# Side-chain swaps in a nanobody against an Amblyomma americanum SP-RING-type protein

The target was an SP-RING-type domain-containing protein from Amblyomma americanum.

Target sequence: MFLPTCASCGVQVSLDCPLAQRTINIPCRGVRCGHAQCFDVYSYLGCHEATLEPSWCCPVCREKVFVQDIRVDVFTLNILIRAGARFNAVELRADGSCEFPTSGDDRNVSGGKDSSAKAEAAP

Starting nanobody, numbered sequentially along the chain: QVQLQESGGGLVQAGGSLRLSCAASGSISSFNFLDWDRQAPGKQRELVATILKYGGIKYADSVKGRFTISRDNAKNTVYLQMNSLKPEDTAVYYCNAGRYDRGGKLIDYWGQGTQVTVSS

Here is the predicted structure of the unmutated complex.
């Protein structure tokens, strides 16, 4: 697991896979990857096993990641479980804590309440 | 289909500065990487600097502290600020950008290059 080196700043990571561009199911990185960002293990395997000349390059840093180099990232997996599809990003702090975005896009709040709906409800 | 066009190269004295620009014909915000590479005569092309969409900025050891890569998404332009230039920085500099298609295949685009010559 990679944490930021600056105690006063966090590292943003996407909970969407950089390769598949949809929510990571099983997050992984290669053993040589130097970044917190994960990709989805099955999307990665599917892409590279489906071609005659696979690159086997990490979609983040382009380092080689062969099947034996893949490591599931349990820390990110736990974050994904806690996010429950409600968030597509998280900030990782140097102390190991994580924070989901607080501004505006909590899909679970759905509310459905907006200004125009309120205006209509007044009638 | 994105086209990349470098500019800002030229002749400069050692210790001087240049700023290279790479103008893209389309959005650069979706690329997984934005690179500057260089190739000196008789040498292999080498990565100089990269912006990784999800992995930060990285530099070749030979340019750390002297070169700065940046971008302006509104102008679809990538920059390389080159300070404290040395004769060994003489090369053709190339802009390169890439992204993955739905099947995971890398689709990348290269500019034509711009010459940088550093005289002693």
């Amino acid at each position: 697991m990679f944490l930021p080196t600056c105690a006063s700043c966090g590292v943003q990571v996407s909970l969407d896979c950089p390769l598949a561009q949809r929510t990571i199911n099983i997050p992984c990185r290669g053993v040589r990857c130097g970044h917190a960002q994960c990709f989805d293990v099955y999307s990665y395997l599917g892409c590279h096993e489906a071609t005659l000349e696979p690159s086997w390059c990490c979609p983040v840093c382009r380092e080689k990641v062969f099947v034996q180099d893949i490591r599931v990232d349990v820390f990110t997996l736990n974050i994904l479980i806690r996010a429950g599809a409600r968030f597509n990003a998280v900030e990782l702090r140097a102390d190991g804590s994580c924070e989901f975005p607080t501004s505006g896009d909590d899909r679970n709040v759905s509310g459905g309440k907006d200004s125009s709906a309120k205006a209509e409800a007044a009638p | 289909q994105v086209q990349l066009q470098e500019s800002g190269g030229g002749l400069v004295q050692a210790g001087g500065s240049l700023r290279l620009s790479c103008a893209a014909s389309g959005s650069i915000s979706s690329f997984n990487f934005l690179d500057w590479d260089r190739q000196a005569p008789g040498k292999q092309r080498e990565l100089v600097a990269t912006i990784l969409k999800y992995g930060g900025i990285k530099y070749a050891d030979s340019v750390k502290g002297r070169f700065t890569i940046s971008r302006d998404n509104a102008k679809n332009t990538v920059y390389l600020q080159m300070n404290s230039l040395k004769p060994e920085d003489t090369a053709v500099y190339y802009c390169n950008a890439g992204r993955y298609d739905r099947g995971g295949k890398l689709i990348d685009y290269w500019g034509q290059g711009t010459q940088v010559t550093v005289s002693s």

All structures and binding effects here came from computational prediction, and none was measured in a lab.

## 1. D35S and Y100N

The model said D35S plus Y100N weakened the interface relative to the template, meaning the best design so far, here the starting nanobody. The binder's Asp35, in CDR1, had formed a salt bridge with target Arg62, while its Tyr100, in CDR3, had rested against target Leu19 and Pro59. Serine has no charge and asparagine offers little nonpolar surface, so either swap could have been costly. The variant could not be placed reliably on the target, and both swaps were dropped.

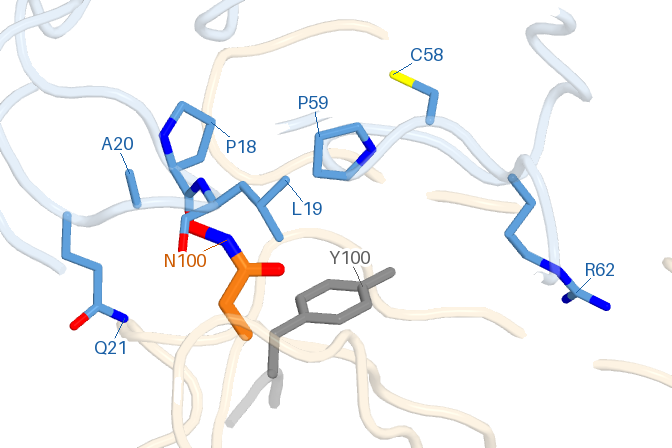
Y100N near target Leu19, Pro59 and Arg62, with the old side chain in gray, the new one in orange and target residues in blue. In every panel, a dashed line is a polar contact in that particular model; the discussion ignores those that don't recur across predictions.

## 2. G104P

As far as predicted binding went, G104P was detrimental. Gly104 in CDR3 had only grazed target Leu19 and the helical Cys47, and with proline there, no dependable binding arrangement emerged. Such light contacts hardly explain the loss. Proline restricts the backbone and lacks an amide hydrogen, so it may have disfavored the shape this loop needed.

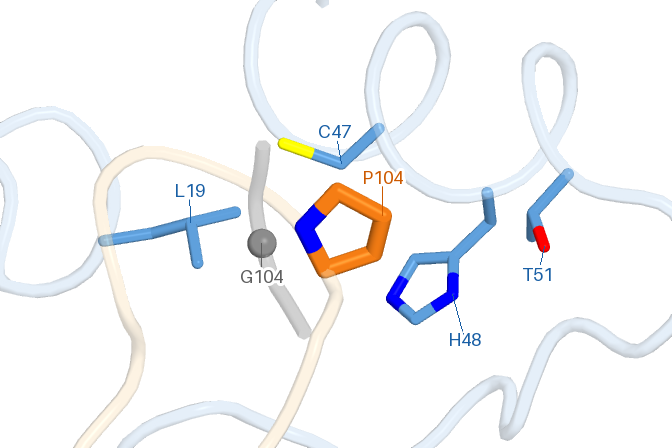
G104P laid onto the earlier design's pose, near target Leu19, Cys47 and His48.

## 3. D35E

For the D35E variant, the interface was predicted to bind worse than the template's. Glutamate kept the negative charge that Asp35 had offered target Arg62, but carried it one methylene farther out, and the model no longer settled on a pose. Since this swap came alone, I read it as a sign that reach mattered as well as charge. Asp35 stayed.

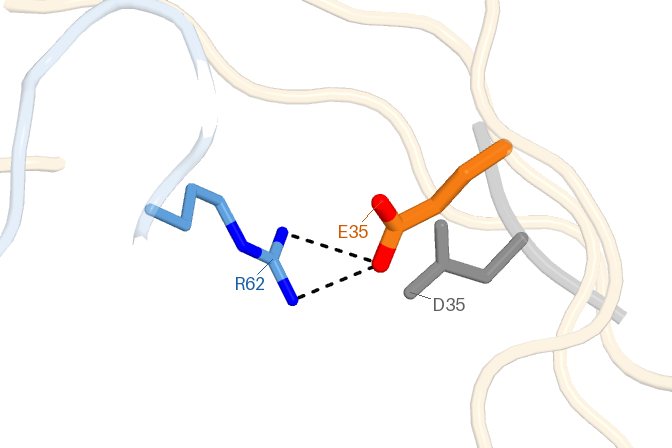
D35E shown with target Arg62.

## 4. Y54N and Y100F

The binder with Y54N and Y100F was a weaker predicted hit than the template. Tyr54 in CDR2 had lain across the target's strand residue Ser14 and loop residues Pro18 and Gln37, a spread that asparagine is probably too small to cover. Phenylalanine at 100 retained a ring for Leu19 and Pro59 and lost only the hydroxyl. That looks like the milder swap, but the placement was uncertain and the pairing left the two effects inseparable.

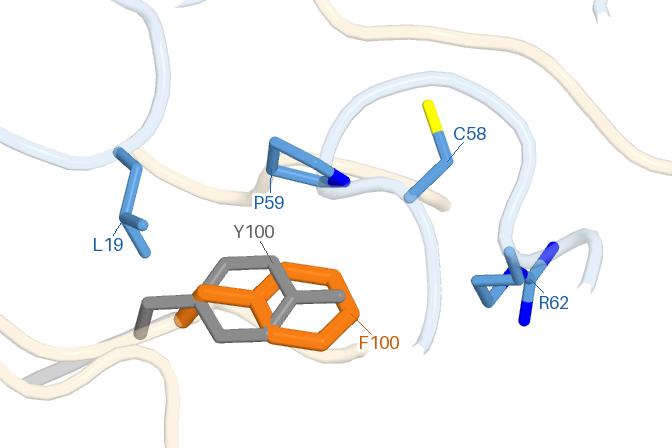
Y100F laid onto the earlier design's pose, near target Leu19, Pro59 and Arg62.

## 5. Y54L and G103L

According to the model, Y54L with G103L weakened the interface severely. Leucine at 54 was hydrophobic but lacked the flat ring that had met target Ser14, Pro18 and Gln37. In CDR3, Gly103 had just brushed target Cys47, and leucine there added bulk while reducing backbone freedom. No trustworthy complex was found. Both replacements of Tyr54 were thus consistent with a need for its ring, though each had a companion swap that could have caused the loss.

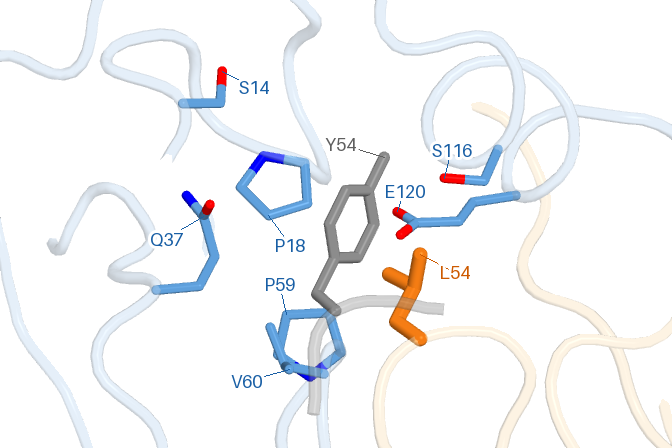
Y54L among target residues including Ser14, Pro18, Gln37 and Val60.

## 6. F33L and Y100E

In terms of modelled binding, F33L with Y100E was highly detrimental. Phe33 in CDR1 had leaned against target Arg62, and an aromatic face generally suits arginine's flat, charged end better than leucine does. Glutamate at 100 put a charge where a ring had covered nonpolar Leu19 and Pro59. With both rings gone, the model could not position the binder with any certainty, and the starting design remained the template.

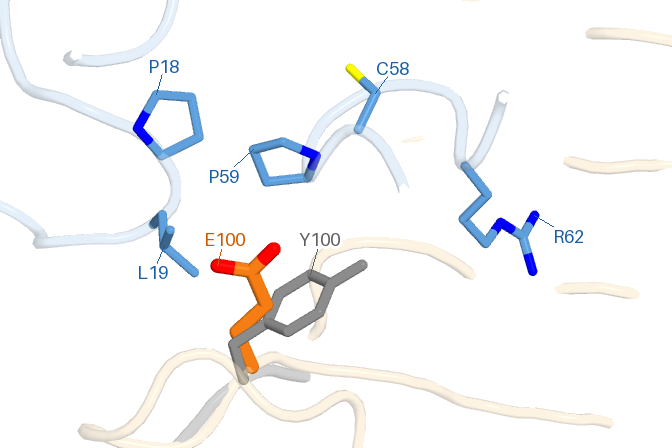
Y100E laid onto the earlier design's pose, near target Pro18, Leu19 and Pro59.

## 7. F33Y and G104R

For the variant with F33Y and G104R, the interface was expected to bind about the same as the template's. Tyr33 sat against target Arg62 as phenylalanine had. Arg104 traded glycine's faint contacts with Leu19 and Cys47 for a position near target Arg22, bringing two positive charges together. Position 104 apparently had room for a large side chain, although a gain from one swap might have masked a cost from the other. Neither was kept.

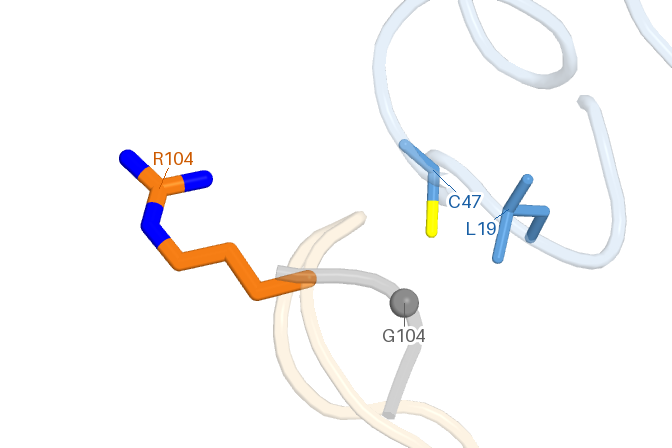
G104R shown with target Leu19 and Cys47.

## 8. L52M

The binder with L52M came out as a stronger predicted hit than the template. This CDR2 position touched target Cys61 both before and after the swap, so a new partner did not account for the gain. Methionine is longer, unbranched and more flexible than leucine, and its polarizable sulfur may have fitted more snugly against the cysteine. This variant became the template.

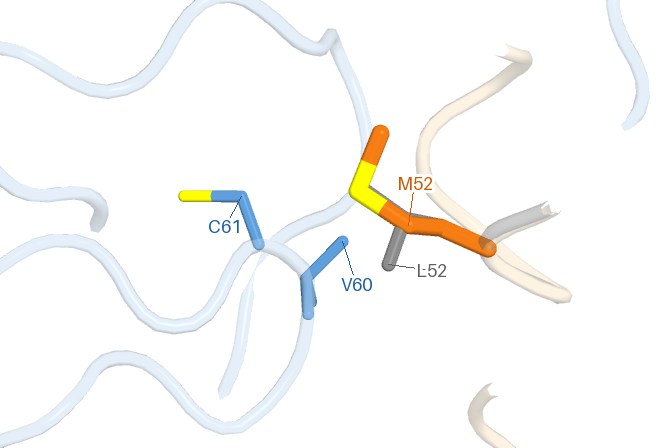
L52M near target Val60 and Cys61, with the old binder laid onto the new pose.

## 9. K53R

The model said K53R greatly weakened the interface compared with the Met52 template. Lys53 in CDR2 had made no consistent contact with the target, and arginine preserved its charge, yet the variant had no well-defined pose. The contacts did not explain this result. Lys53 stayed in the template.

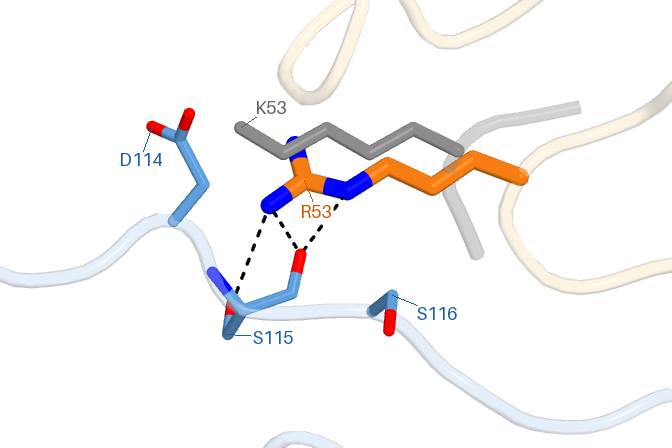
K53R shown with target Asp114, Ser115 and Ser116.

## 10. K53R and G104E

As far as computed binding went, K53R with G104E was very detrimental. Lys53 had had no lasting target partner, and Gly104 had only skimmed Leu19 and Cys47. An acid at 104 might seem a match for target Arg22, which Arg104 had approached in variant 7, but no reliable complex formed to show such a pairing. Because K53R alone had also caused a large drop, the most I would conclude is that Glu104 did not rescue it.

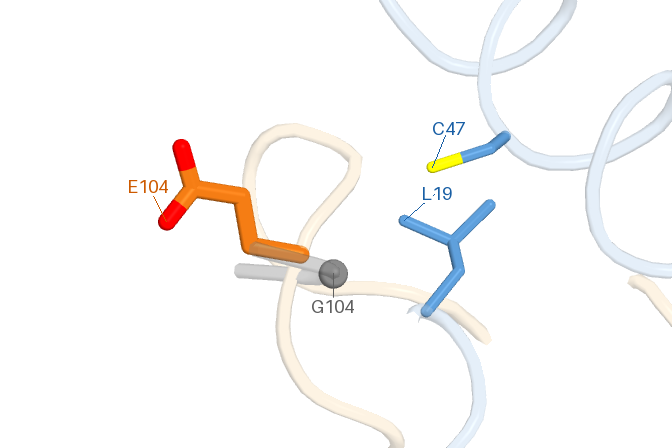
G104E shown with target Leu19 and Cys47.

## 11. F33V and R102K

For the variant with F33V and R102K, the interface was predicted to bind much worse than the template's, and its geometry was left unresolved. Phe33 had by now been touching target Val60 as well as Arg62, and short, branched valine would struggle to span them. Arg102 in CDR3 had had no regular target contact, and lysine kept its charge. I would suspect the lost ring first, but variant 9 showed that a mild-looking swap away from the contacts could also be costly.

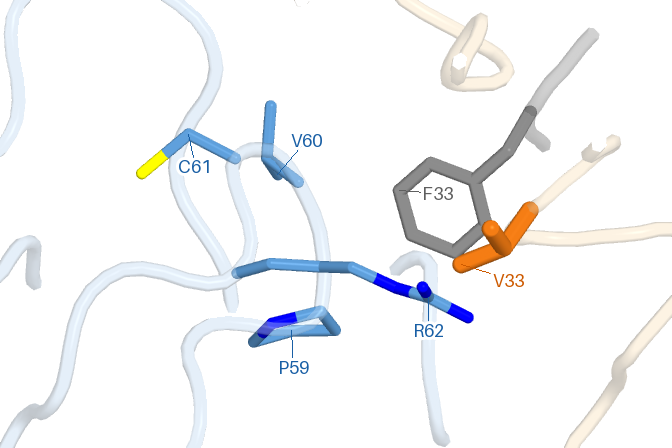
F33V beside the target stretch from Pro59 to Arg62.

## 12. K53R and G98L

The binder with K53R and G98L was a stronger computed hit than the template. Arg53, like the lysine before it, had no persistent target contact. At the start of CDR3, Gly98 had not engaged the target either, whereas Leu98 lightly touched Arg62. Elsewhere, the binder's Asn32 in CDR1 gained a hydrogen bond to the backbone of target Pro18.

This variant differed from variant 9 only by G98L, so leucine made the difference when Arg53 was present. It may have filled space or steadied CDR3, helping nearby residues seat themselves. G98L was never tried alone, so whether Arg53 helped remained unknown. Both swaps joined Met52 in the new template.

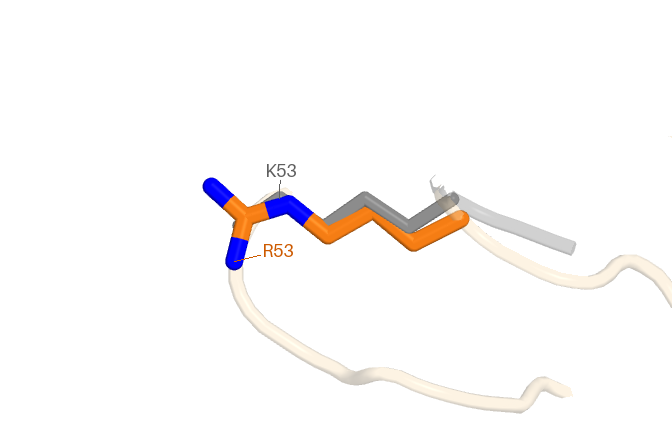
K53R, with no target residue close enough to be drawn.

## 13. F33Y

The model said F33Y weakened the interface of this updated template. Phe33 had rested against target Val60 and Arg62, but Tyr33 met Ala20 and Arg22, with the binder in a different pose. Tyrosine had kept the Arg62 contact in variant 7, on the starting design and alongside G104R. The extra hydroxyl therefore seems to have been tolerated in some settings but not in others. Phe33 was retained.

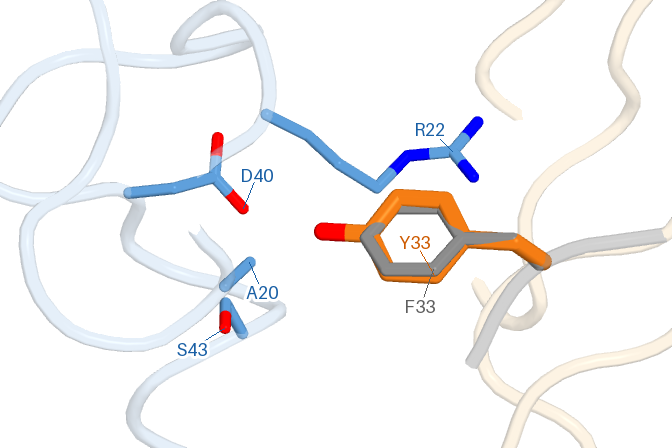
F33Y near target Ala20 and Arg22, with the old binder laid onto the new pose.

## 14. R102Y

For predicted target binding, R102Y was roughly neutral. Arg102 had made only glancing contact with target Gln21, and Tyr102 found no stable partner. Exchanging a positive charge for an aromatic ring with so little effect suggested that this CDR3 side chain contributed little to the interface. The template was unchanged.

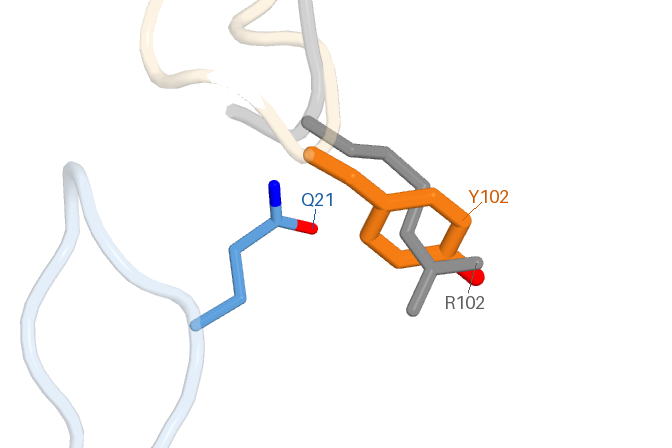
R102Y shown with target Gln21.

## 15. Y100V

For the Y100V variant, the interface was modelled as binding far worse than the template's. Tyr100 had covered target Leu19 and Pro59 and made a backbone hydrogen bond with Gln21, whereas the valine variant yielded no convincing pose. This was the only swap at 100 tested alone, and it suggested that hydrophobicity was not enough. A large ring was probably needed, which also fits the losses with asparagine and glutamate. The phenylalanine result could have reflected either its missing hydroxyl or the accompanying Y54N.

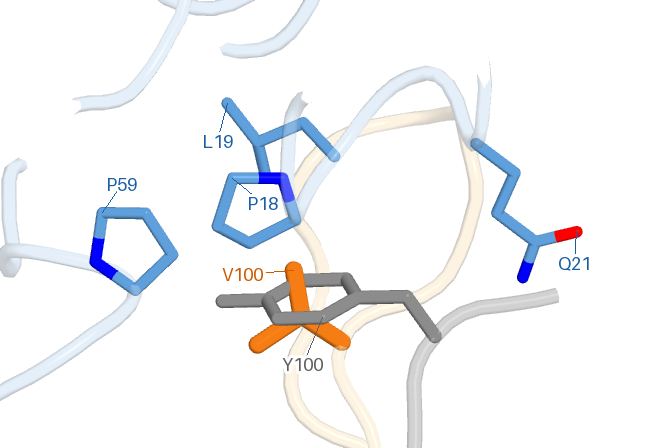
Y100V near target Pro18, Leu19, Gln21 and Pro59.

## What the predictions favored

The best design was variant 12, carrying L52M, K53R and G98L. Its predicted binding was far better than the starting nanobody's, although confidence in the modelled interface was only moderate.

Final sequence: QVQLQESGGGLVQAGGSLRLSCAASGSISSFNFLDWDRQAPGKQRELVATIMRYGGIKYADSVKGRFTISRDNAKNTVYLQMNSLKPEDTAVYYCNALRYDRGGKLIDYWGQGTQVTVSS

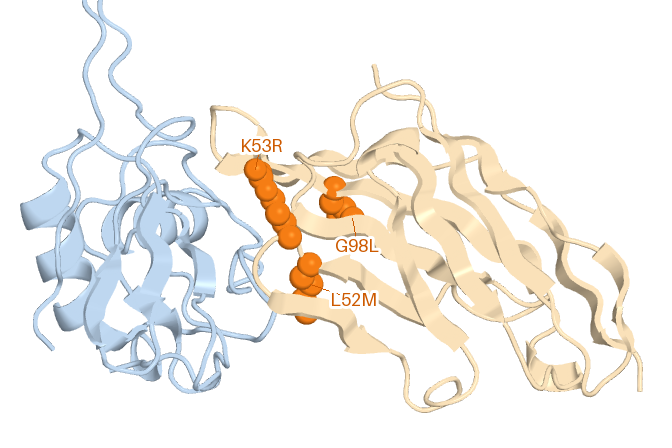
The whole final complex, with the target in pale blue, the binder in pale orange and side chains that differ from the start as orange spheres.

The predictions favored a binder that gripped two loop regions of the target. Along Pro59 to Glu63, target Arg62 received a salt bridge from Asp35, a hydrogen bond from Thr50 and aromatic contact from Phe33, which also touched Val60. Flexible, nonpolar Met52 met Cys61, and Lys58 formed a salt bridge with Glu63.

Around target Pro18 to Gln21, the favored design used broad rings and hydrogen bonds. Tyr100 linked Leu19 with Pro59, and Tyr54 spanned Ser14, Pro18, Gln37 and Val60. Asn32 bonded to the Pro18 backbone, while Tyr100 and Asp101 made backbone hydrogen bonds with Gln21. Asn32, Thr50, Lys58 and Asp101 were never swapped, so their roles rested on the modelled contacts alone.

Overall, the predictions favored a short acid at binder position 35, phenylalanine at 33, methionine at 52, tyrosines at 54 and 100, and leucine at 98, with some freedom at 102. They argued against a longer acid at 35, proline at 104, Arg53 without Leu98, and smaller replacements for the aromatic side chains, with the clearest evidence for that last point at position 100.